Designing a minibinder against an Actinomycetota glutaredoxin

The target is a glutaredoxin from Actinomycetota: MLDPDRYDQQAIEIVFVTSPRCHFCRDASELLEDLGDPYALNVREVALESVEGVAIASRFRVPFPPVLLIDGNYFGHGRISRRKLTKALDAIVGAEVAK

The starting binder is a helical protein of 89 residues: SAAEEIFQMLKQFGRMAHKIYAMRADPGVSKAEIIAEFNKLEALLKEIDAKVLKFKAANPPDNPIVIDNLNTLDSIKEEVAYLRRKIYQ

Structure prediction before any mutation:
């Protein structure tokens, strides 16, 4: 059981599927680092060539990396928009606060 | 199906873009060779653009495949613009 006084500990789970020498992957990685301050993010990096990475790309029919999942749900691939990602994260945080 | 054709073309785009990144990192690859491969990528983008617009015209605007294809098309247009800047810089 988590400490009931640790409401800021509700981390958002990020799965980040990448491949080497991928410009979009580098940009998305920098974005996720930036957003790790205002949001509590648990980012797990998965190689596209790994068994798990292949399974994710196949399941969500993703044509090229990176792939970003938020709490297990497909968010996007390729060019990851800061504005769109921030909006999605705000919606998650807003839903938690309203409870 | 048209959706499957677009998906396979998008996968081809990803492979060609990755190849261009690898070529640019290889000091043994000339700028002329990189430009030749980039021209093929631009040609592929034009074909994807046409097929996505045709698919959009044939389907309801709230079809999730239409929406995803349009978002992905925007993404690959930005990638081509980025690569053009890096190659011709």
């Amino acid at each position: 059981m988590l400490d009931p006084d640790r409401y800021d500990q509700q981390a958002i789970e990020i799965v980040f599927v990448t491949s080497p020498r991928c410009h979009f992957c580098r940009d998305a990685s920098e974005l996720l680092e930036d957003l790790g301050d205002p949001y509590a993010l648990n980012v797990r990096e998965v190689a596209l060539e790994s068994v798990e990475g292949v399974a994710i790309a196949s399941r969500f029919r993703v044509p090229f990396p990176p792939v970003l999942l938020i709490d297990g749900n497909y968010f996007g691939h390729g060019r990851i928009s800061r504005r769109k990602l921030t909006k999605a994260l705000d919606a998650i945080v807003g839903a938690e606060v309203a409870k | 199906s048209a959706a499957e054709e677009i998906f396979q073309m998008l996968k081809q785009f990803g492979r060609m873009a990755h190849k261009i990144y690898a070529m640019r990192a290889d000091p043994g690859v000339s700028k002329a060779e990189i430009i030749a491969e980039f021209n093929k990528l631009e040609a592929l983008l034009k074909e994807i653009d046409a097929k996505v617009l045709k698919f959009k015209a044939a389907n309801p605007p709230d079809n999730p495949i239409v929406i995803d294809n349009l978002n992905t098309l925007d993404s690959i247009k930005e990638e081509v613009a980025y690569l053009r800047r890096k190659i011709y810089q």

The target site combines a hydrophobic patch, formed by F24 and the loop residues V62, P63 and F64, with polar side chains such as H23, R61 and R79. From binder helix 1, F7, L10 and K11 gather on target P63, E4 forms a salt bridge with target R61, and Y21 hydrogen-bonds to target H23. From helix 3, T72 and I76 cover target F64, E78 rests on target R79, and E79 and Y82 meet target H23.

All structures and binding effects described here are computed predictions, and none has been measured. Each round makes substitutions in the working design, meaning the best binder so far.

1. What happens when G14W puts a large ring on helix 1? The modelled interface deteriorates. Binder G14 only grazes target F64, and with tryptophan there is no reliable bound arrangement to inspect. The ring may be hard to accommodate in this sequence, but no contacts are available to show why. Glycine stays.

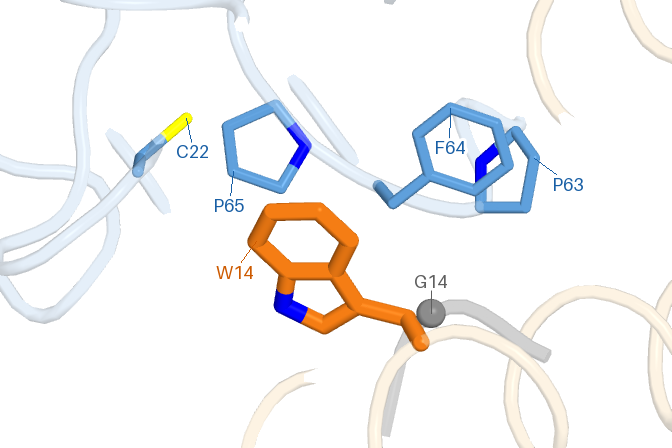
G14W beside target C22, P63, F64 and P65, with the old residue in gray, the new one in orange and the target's residues in blue. The close-ups each come from a single predicted structure, whose polar contacts are dashed; a bond that most other predictions lack is treated as absent in the text.

2. How does the binder fare with E4Y+Y21W? The pair is predicted to weaken binding greatly and is dropped. Tyrosine lacks the charge that pairs binder E4 with target R61, and tryptophan lacks the hydroxyl of Y21, a hydrogen-bond partner of target H23. Either loss could matter, but the variant cannot be placed with confidence.

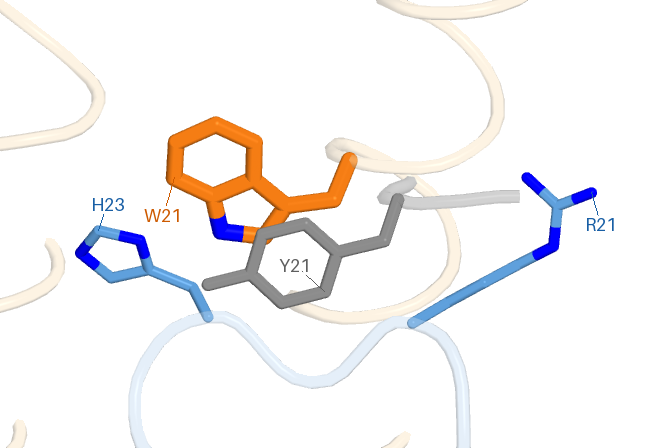
Y21W with target R21 and H23.

3. And what of E4D+Y21F+E79H? This variant is far inferior by the score, and its position on the target is uncertain. Aspartate shortens the reach toward target R61, while the other substitutions alter side chains that hydrogen-bond to target H23. Disturbing that histidine's partners is a plausible cause, though nothing isolates it. The working design stands.

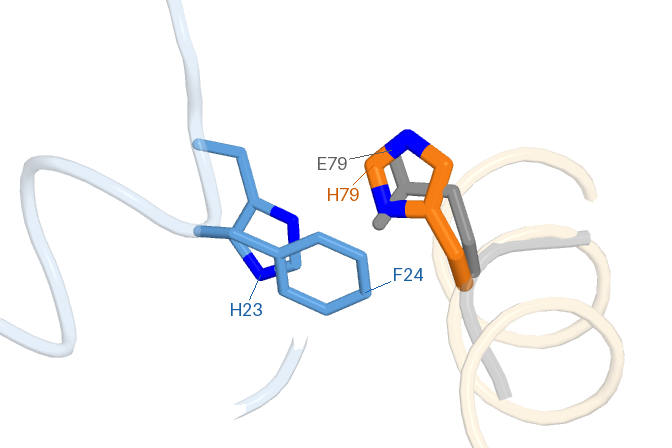
E79H, overlaid on the earlier design's pose, with target H23 and F24.

4. What does E78Q+E79Q do by turning neighboring acids into amides? The modelled interface deteriorates sharply, with no dependable pose, and the pair is discarded. Binder E78 lies against target R79, while binder E79 hydrogen-bonds to target H23 and touches F24. Glutamine is about the size of glutamate, so the loss of negative charge near the arginine is a reasonable suspect.

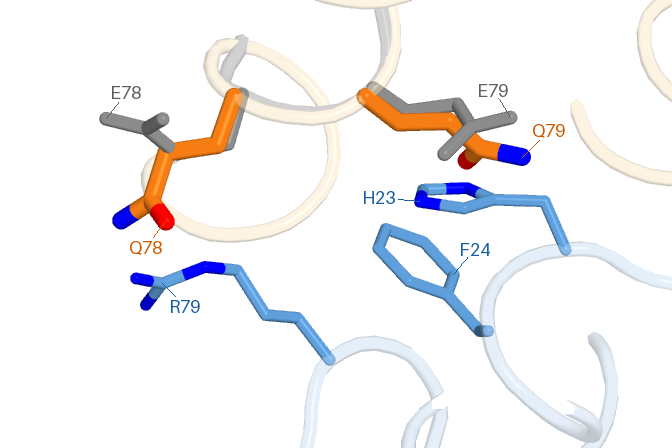
E78Q+E79Q, superimposed on the earlier pose, with target H23, F24 and R79.

5. Where does L10V+S75R lead? It is predicted to weaken binding severely and is not kept. Valine may fall short of target P63, which binder L10 contacts. Binder S75 lightly brushes target F24 and R79, so an arginine there could bring both crowding and charge repulsion. These remain inferences, since no convincing complex emerges.

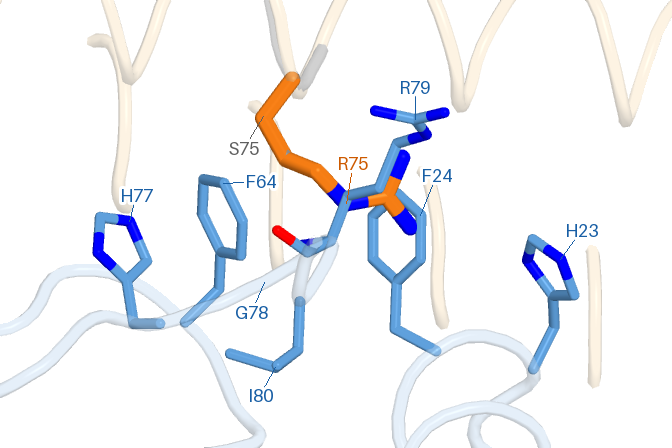
S75R, laid onto the earlier pose, among target F24, F64, H77 and R79.

6. What follows from E4S+Y82I, near opposite ends of the binder chain? By the score, the result is greatly inferior, so neither is adopted. Serine cannot keep the salt bridge to target R61, and isoleucine replaces the flat ring lying against target H23 with a branched chain. With the binding geometry unresolved, the cost cannot be divided between them.

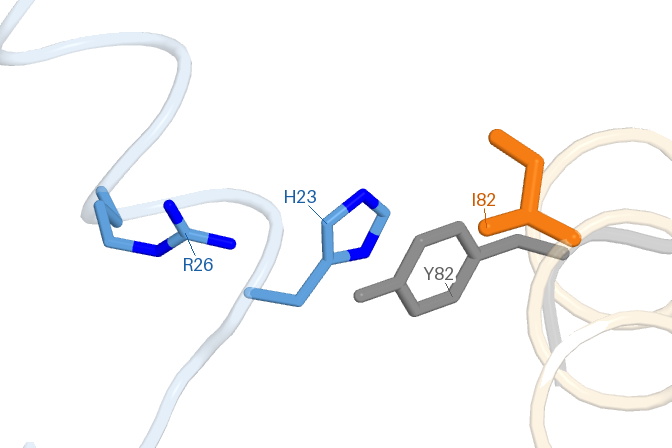
Y82I, overlaid on the earlier pose, with target H23 and R26.

7. How does helix 3 respond to N71Q+S75T+Y82E? The modelled interface deteriorates, and the working design is unchanged. Binder N71 has only marginal contact with target K84, as S75 has with target F24 and R79. Y82 sits against target H23, so its ring is the most evident loss, although the variant offers no trustworthy pose to confirm this.

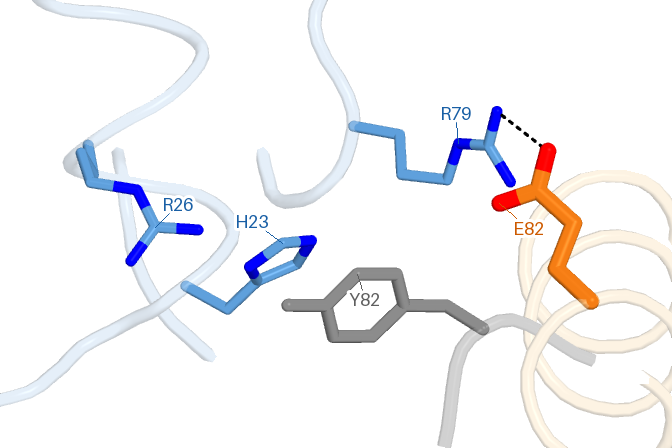
Y82E near target H23, R26 and R79.

8. What should we expect of E4K+A25G+S75A? It is far inferior by the score, lacks a well-defined placement and is set aside. Lysine puts a positive charge opposite target R61. Glycine may loosen helix 1 where A25 skims target R21, and alanine removes a hydroxyl near target R79. Charge reversal is an attractive explanation, but it does not occur alone.

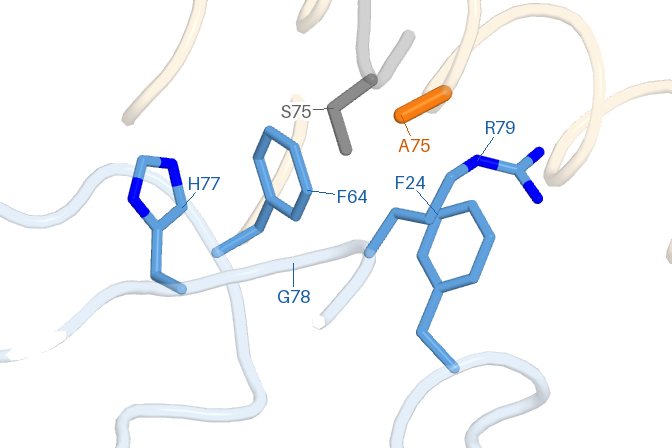
S75A among target F24, F64, H77, G78 and R79.

9. Which way does H18M+E78D move the design? The modelled interface improves, and this becomes the working design. Binder H18 scarcely reaches target P20 and R21, whereas the flexible, nonpolar M18 settles against target P65. The shorter D78 keeps contact with target R79 and adds a salt bridge to it, and binder Y21 gains contact with target C22. Both packing and charge pairing may contribute.

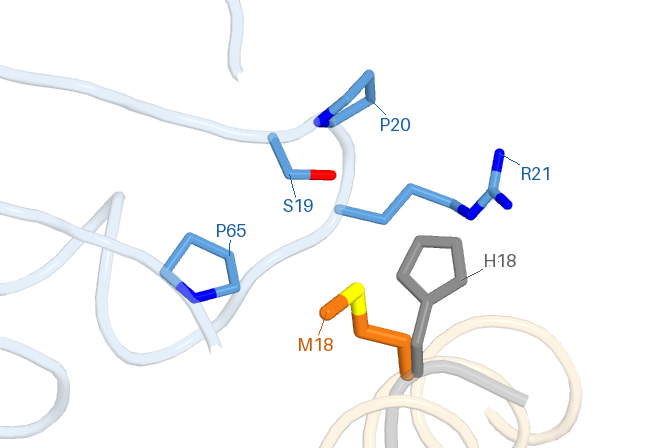
H18M with target S19, P20, R21 and P65.

10. What is the effect of L10I+E79R? Binding is predicted to weaken markedly, and both are rejected. Isoleucine moves the side-chain branch toward the backbone at the contact with target P63. Arginine puts a long, positive chain where glutamate hydrogen-bonds to target H23 and lies against F24. Either could spoil the fit, but the complex is too uncertain to tell.

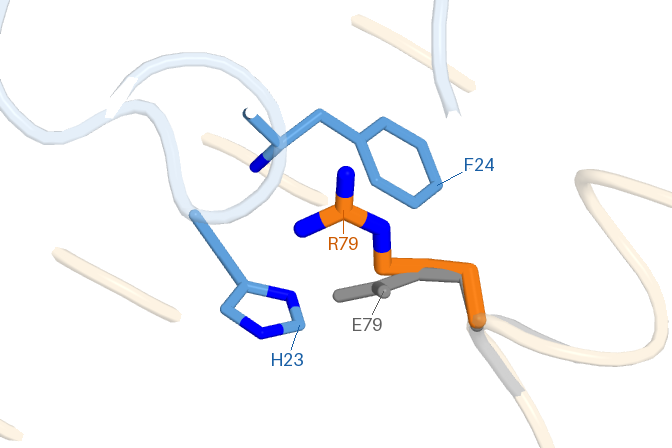
E79R, superimposed on the earlier pose, beside target H23 and F24.

11. How about L10F+D68R+N71E? The variant is superior by the score, and all three substitutions carry forward. Binder D68 has no lasting target contact, but the long R68 hydrogen-bonds to the backbone of target F60 and R61 and to target Y74, against which it also packs. Binder F10 maintains the contact with target P63, and E71 just reaches target K84. The new contacts point to arginine as a contributor, though it is never tested alone.

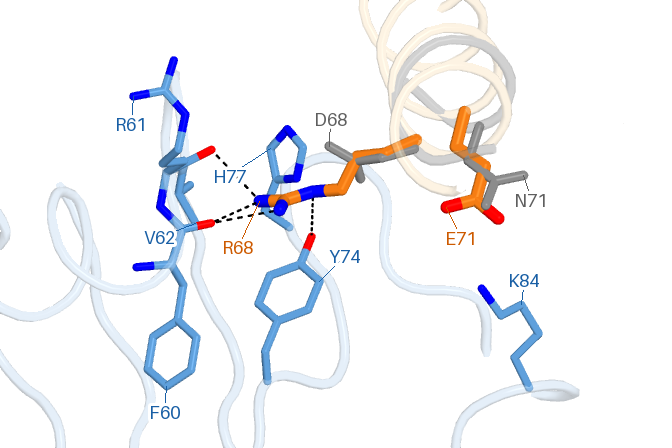
D68R+N71E with target F60, R61, Y74 and K84.

12. What comes of F10I+D78M? The modelled interface deteriorates greatly, so F10 and D78 remain. Binder I10 touches target P63 and F64, and Y21 regains its hydrogen bond to target H23. However, M78 lies on target R79 without a salt bridge, and binder F7 loses target V62. The charge pair and aromatic packing may be worth more than the contacts gained.

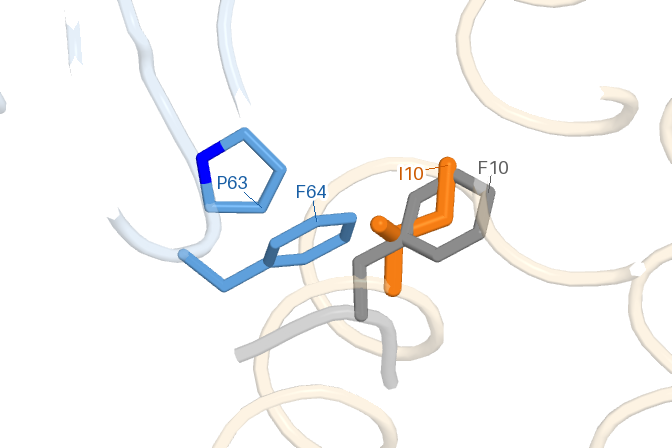
F10I against target P63 and F64.

13. What does the single substitution Y21E do? It is predicted to strengthen binding and joins the working design. At this stage binder Y21 rests against target R21 and C22. Glutamate exchanges that packing for a salt bridge with target R26. The gain belongs to this substitution alone, probably because an acid suits a part of the site flanked by arginines.

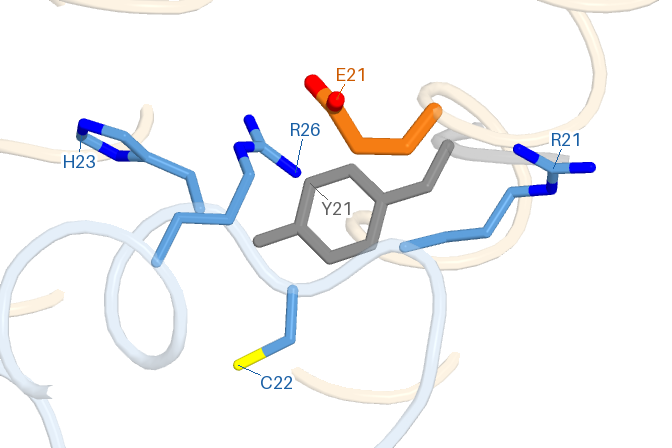
Y21E with target R21, C22, H23 and R26.

14. What happens with G14W+E79Q? The modelled interface improves, and both are retained. Where glycine hardly meets target F64, W14 spreads across target C22, F24, F64 and P65. Binder Q79 preserves the hydrogen bond to target H23 and the contact with F24. Elsewhere, binder M18 gains target R21 and D78 gains target F24, while E21 loses its salt bridge. Burying the tryptophan plausibly helps, yet G14W alone is inferior by the score in round 1. Its value therefore seems to depend on Q79, the intervening substitutions, or both.

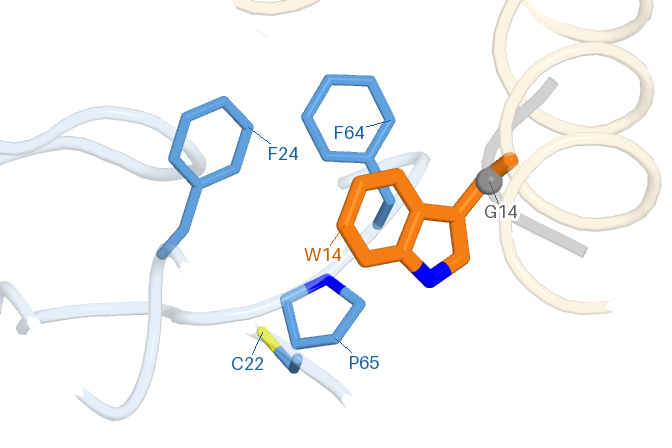
G14W among target C22, F24, F64 and P65.

15. How does A43E+S75Y+Q79W compare? It is far inferior by the score and is left behind. Binder position 43, on helix 2, makes no stable target contact either way. Y75 packs broadly, trading serine's hydrogen bond to the backbone of target R79 for one to that of P65. Binder W79 touches target C22, H23 and F24 but gives up the hydrogen bond to H23. Meanwhile binder W14 loses target F24, and R68 loses its hydrogen bonds to target R61 and Y74, suggesting that the added bulk displaces existing contacts.

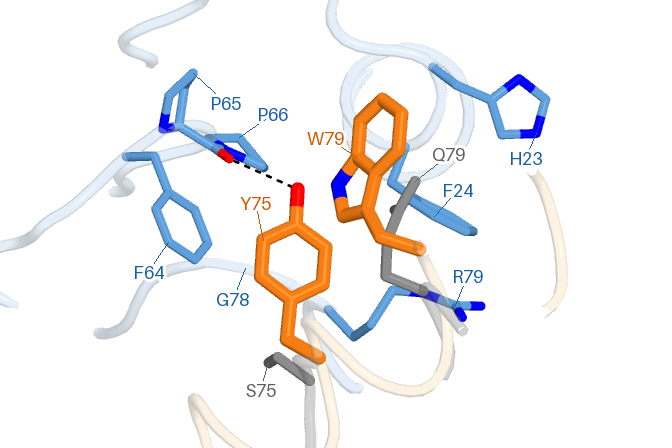
S75Y+Q79W with target H23, F24, F64, P65 and R79.

16. What does E4R+K11S bring to helix 1? It is predicted to weaken binding, and the working design stays as it is. Binder R4 loses the salt bridge to target R61 and finds no steady partner. The short S11 only brushes target P63, where lysine's longer chain packs. Either loss could account for the result.

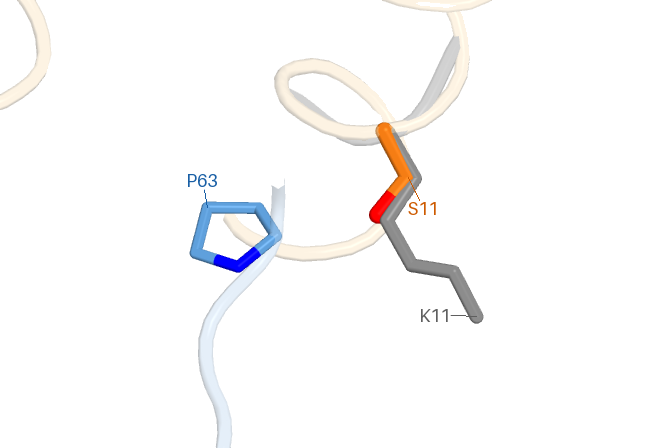
K11S beside target P63.

The best design overall comes from round 14 and carries L10F+G14W+H18M+Y21E+D68R+N71E+E78D+E79Q. It is far superior to the start by the score, and its interface is predicted with confidence.

Its sequence is: SAAEEIFQMFKQFWRMAMKIEAMRADPGVSKAEIIAEFNKLEALLKEIDAKVLKFKAANPPDNPIVIRNLETLDSIKDQVAYLRRKIYQ

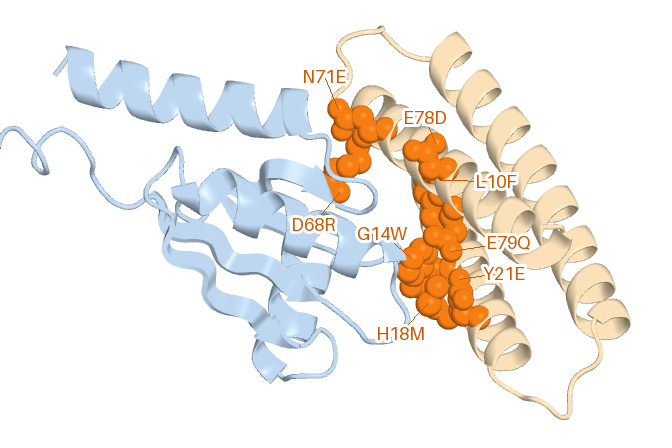
The whole final complex, with the target in pale blue, the binder in pale orange and the side chains that differ from the start as orange spheres.

What, then, does this target want from a binder? The predictions favor a hydrophobic center, with binder F7, F10 and the long chain of K11 around target P63, and T72 and I76 on target F64. Binder W14 spans target C22, F24, F64 and P65, with M18 nearby on target R21, although the tryptophan is favored only in the later sequence.

Around that center, they favor acids facing the target's basic residues: binder E4 with R61, E71 with K84 and D78 with R79. Glutamate is also preferred at binder position 21, though its salt bridge does not persist. Hydrogen bonds complete the modelled interface. Binder R68 reaches target Y74 and the backbone of F60 and R61, binder T72 bonds to target H77, and the small S75 bonds to the backbone of target R79. Binder Q79 bonds to target H23, while Y82 lies against that histidine and bonds to target R26.

The predictions disfavor variants that replace binder E4, remove the charge at 78, shorten K11, put valine or isoleucine at 10, add bulk at 75 or 79, or lose the ring at 82. Each of these cautions comes from combined substitutions, so none is established for a single position.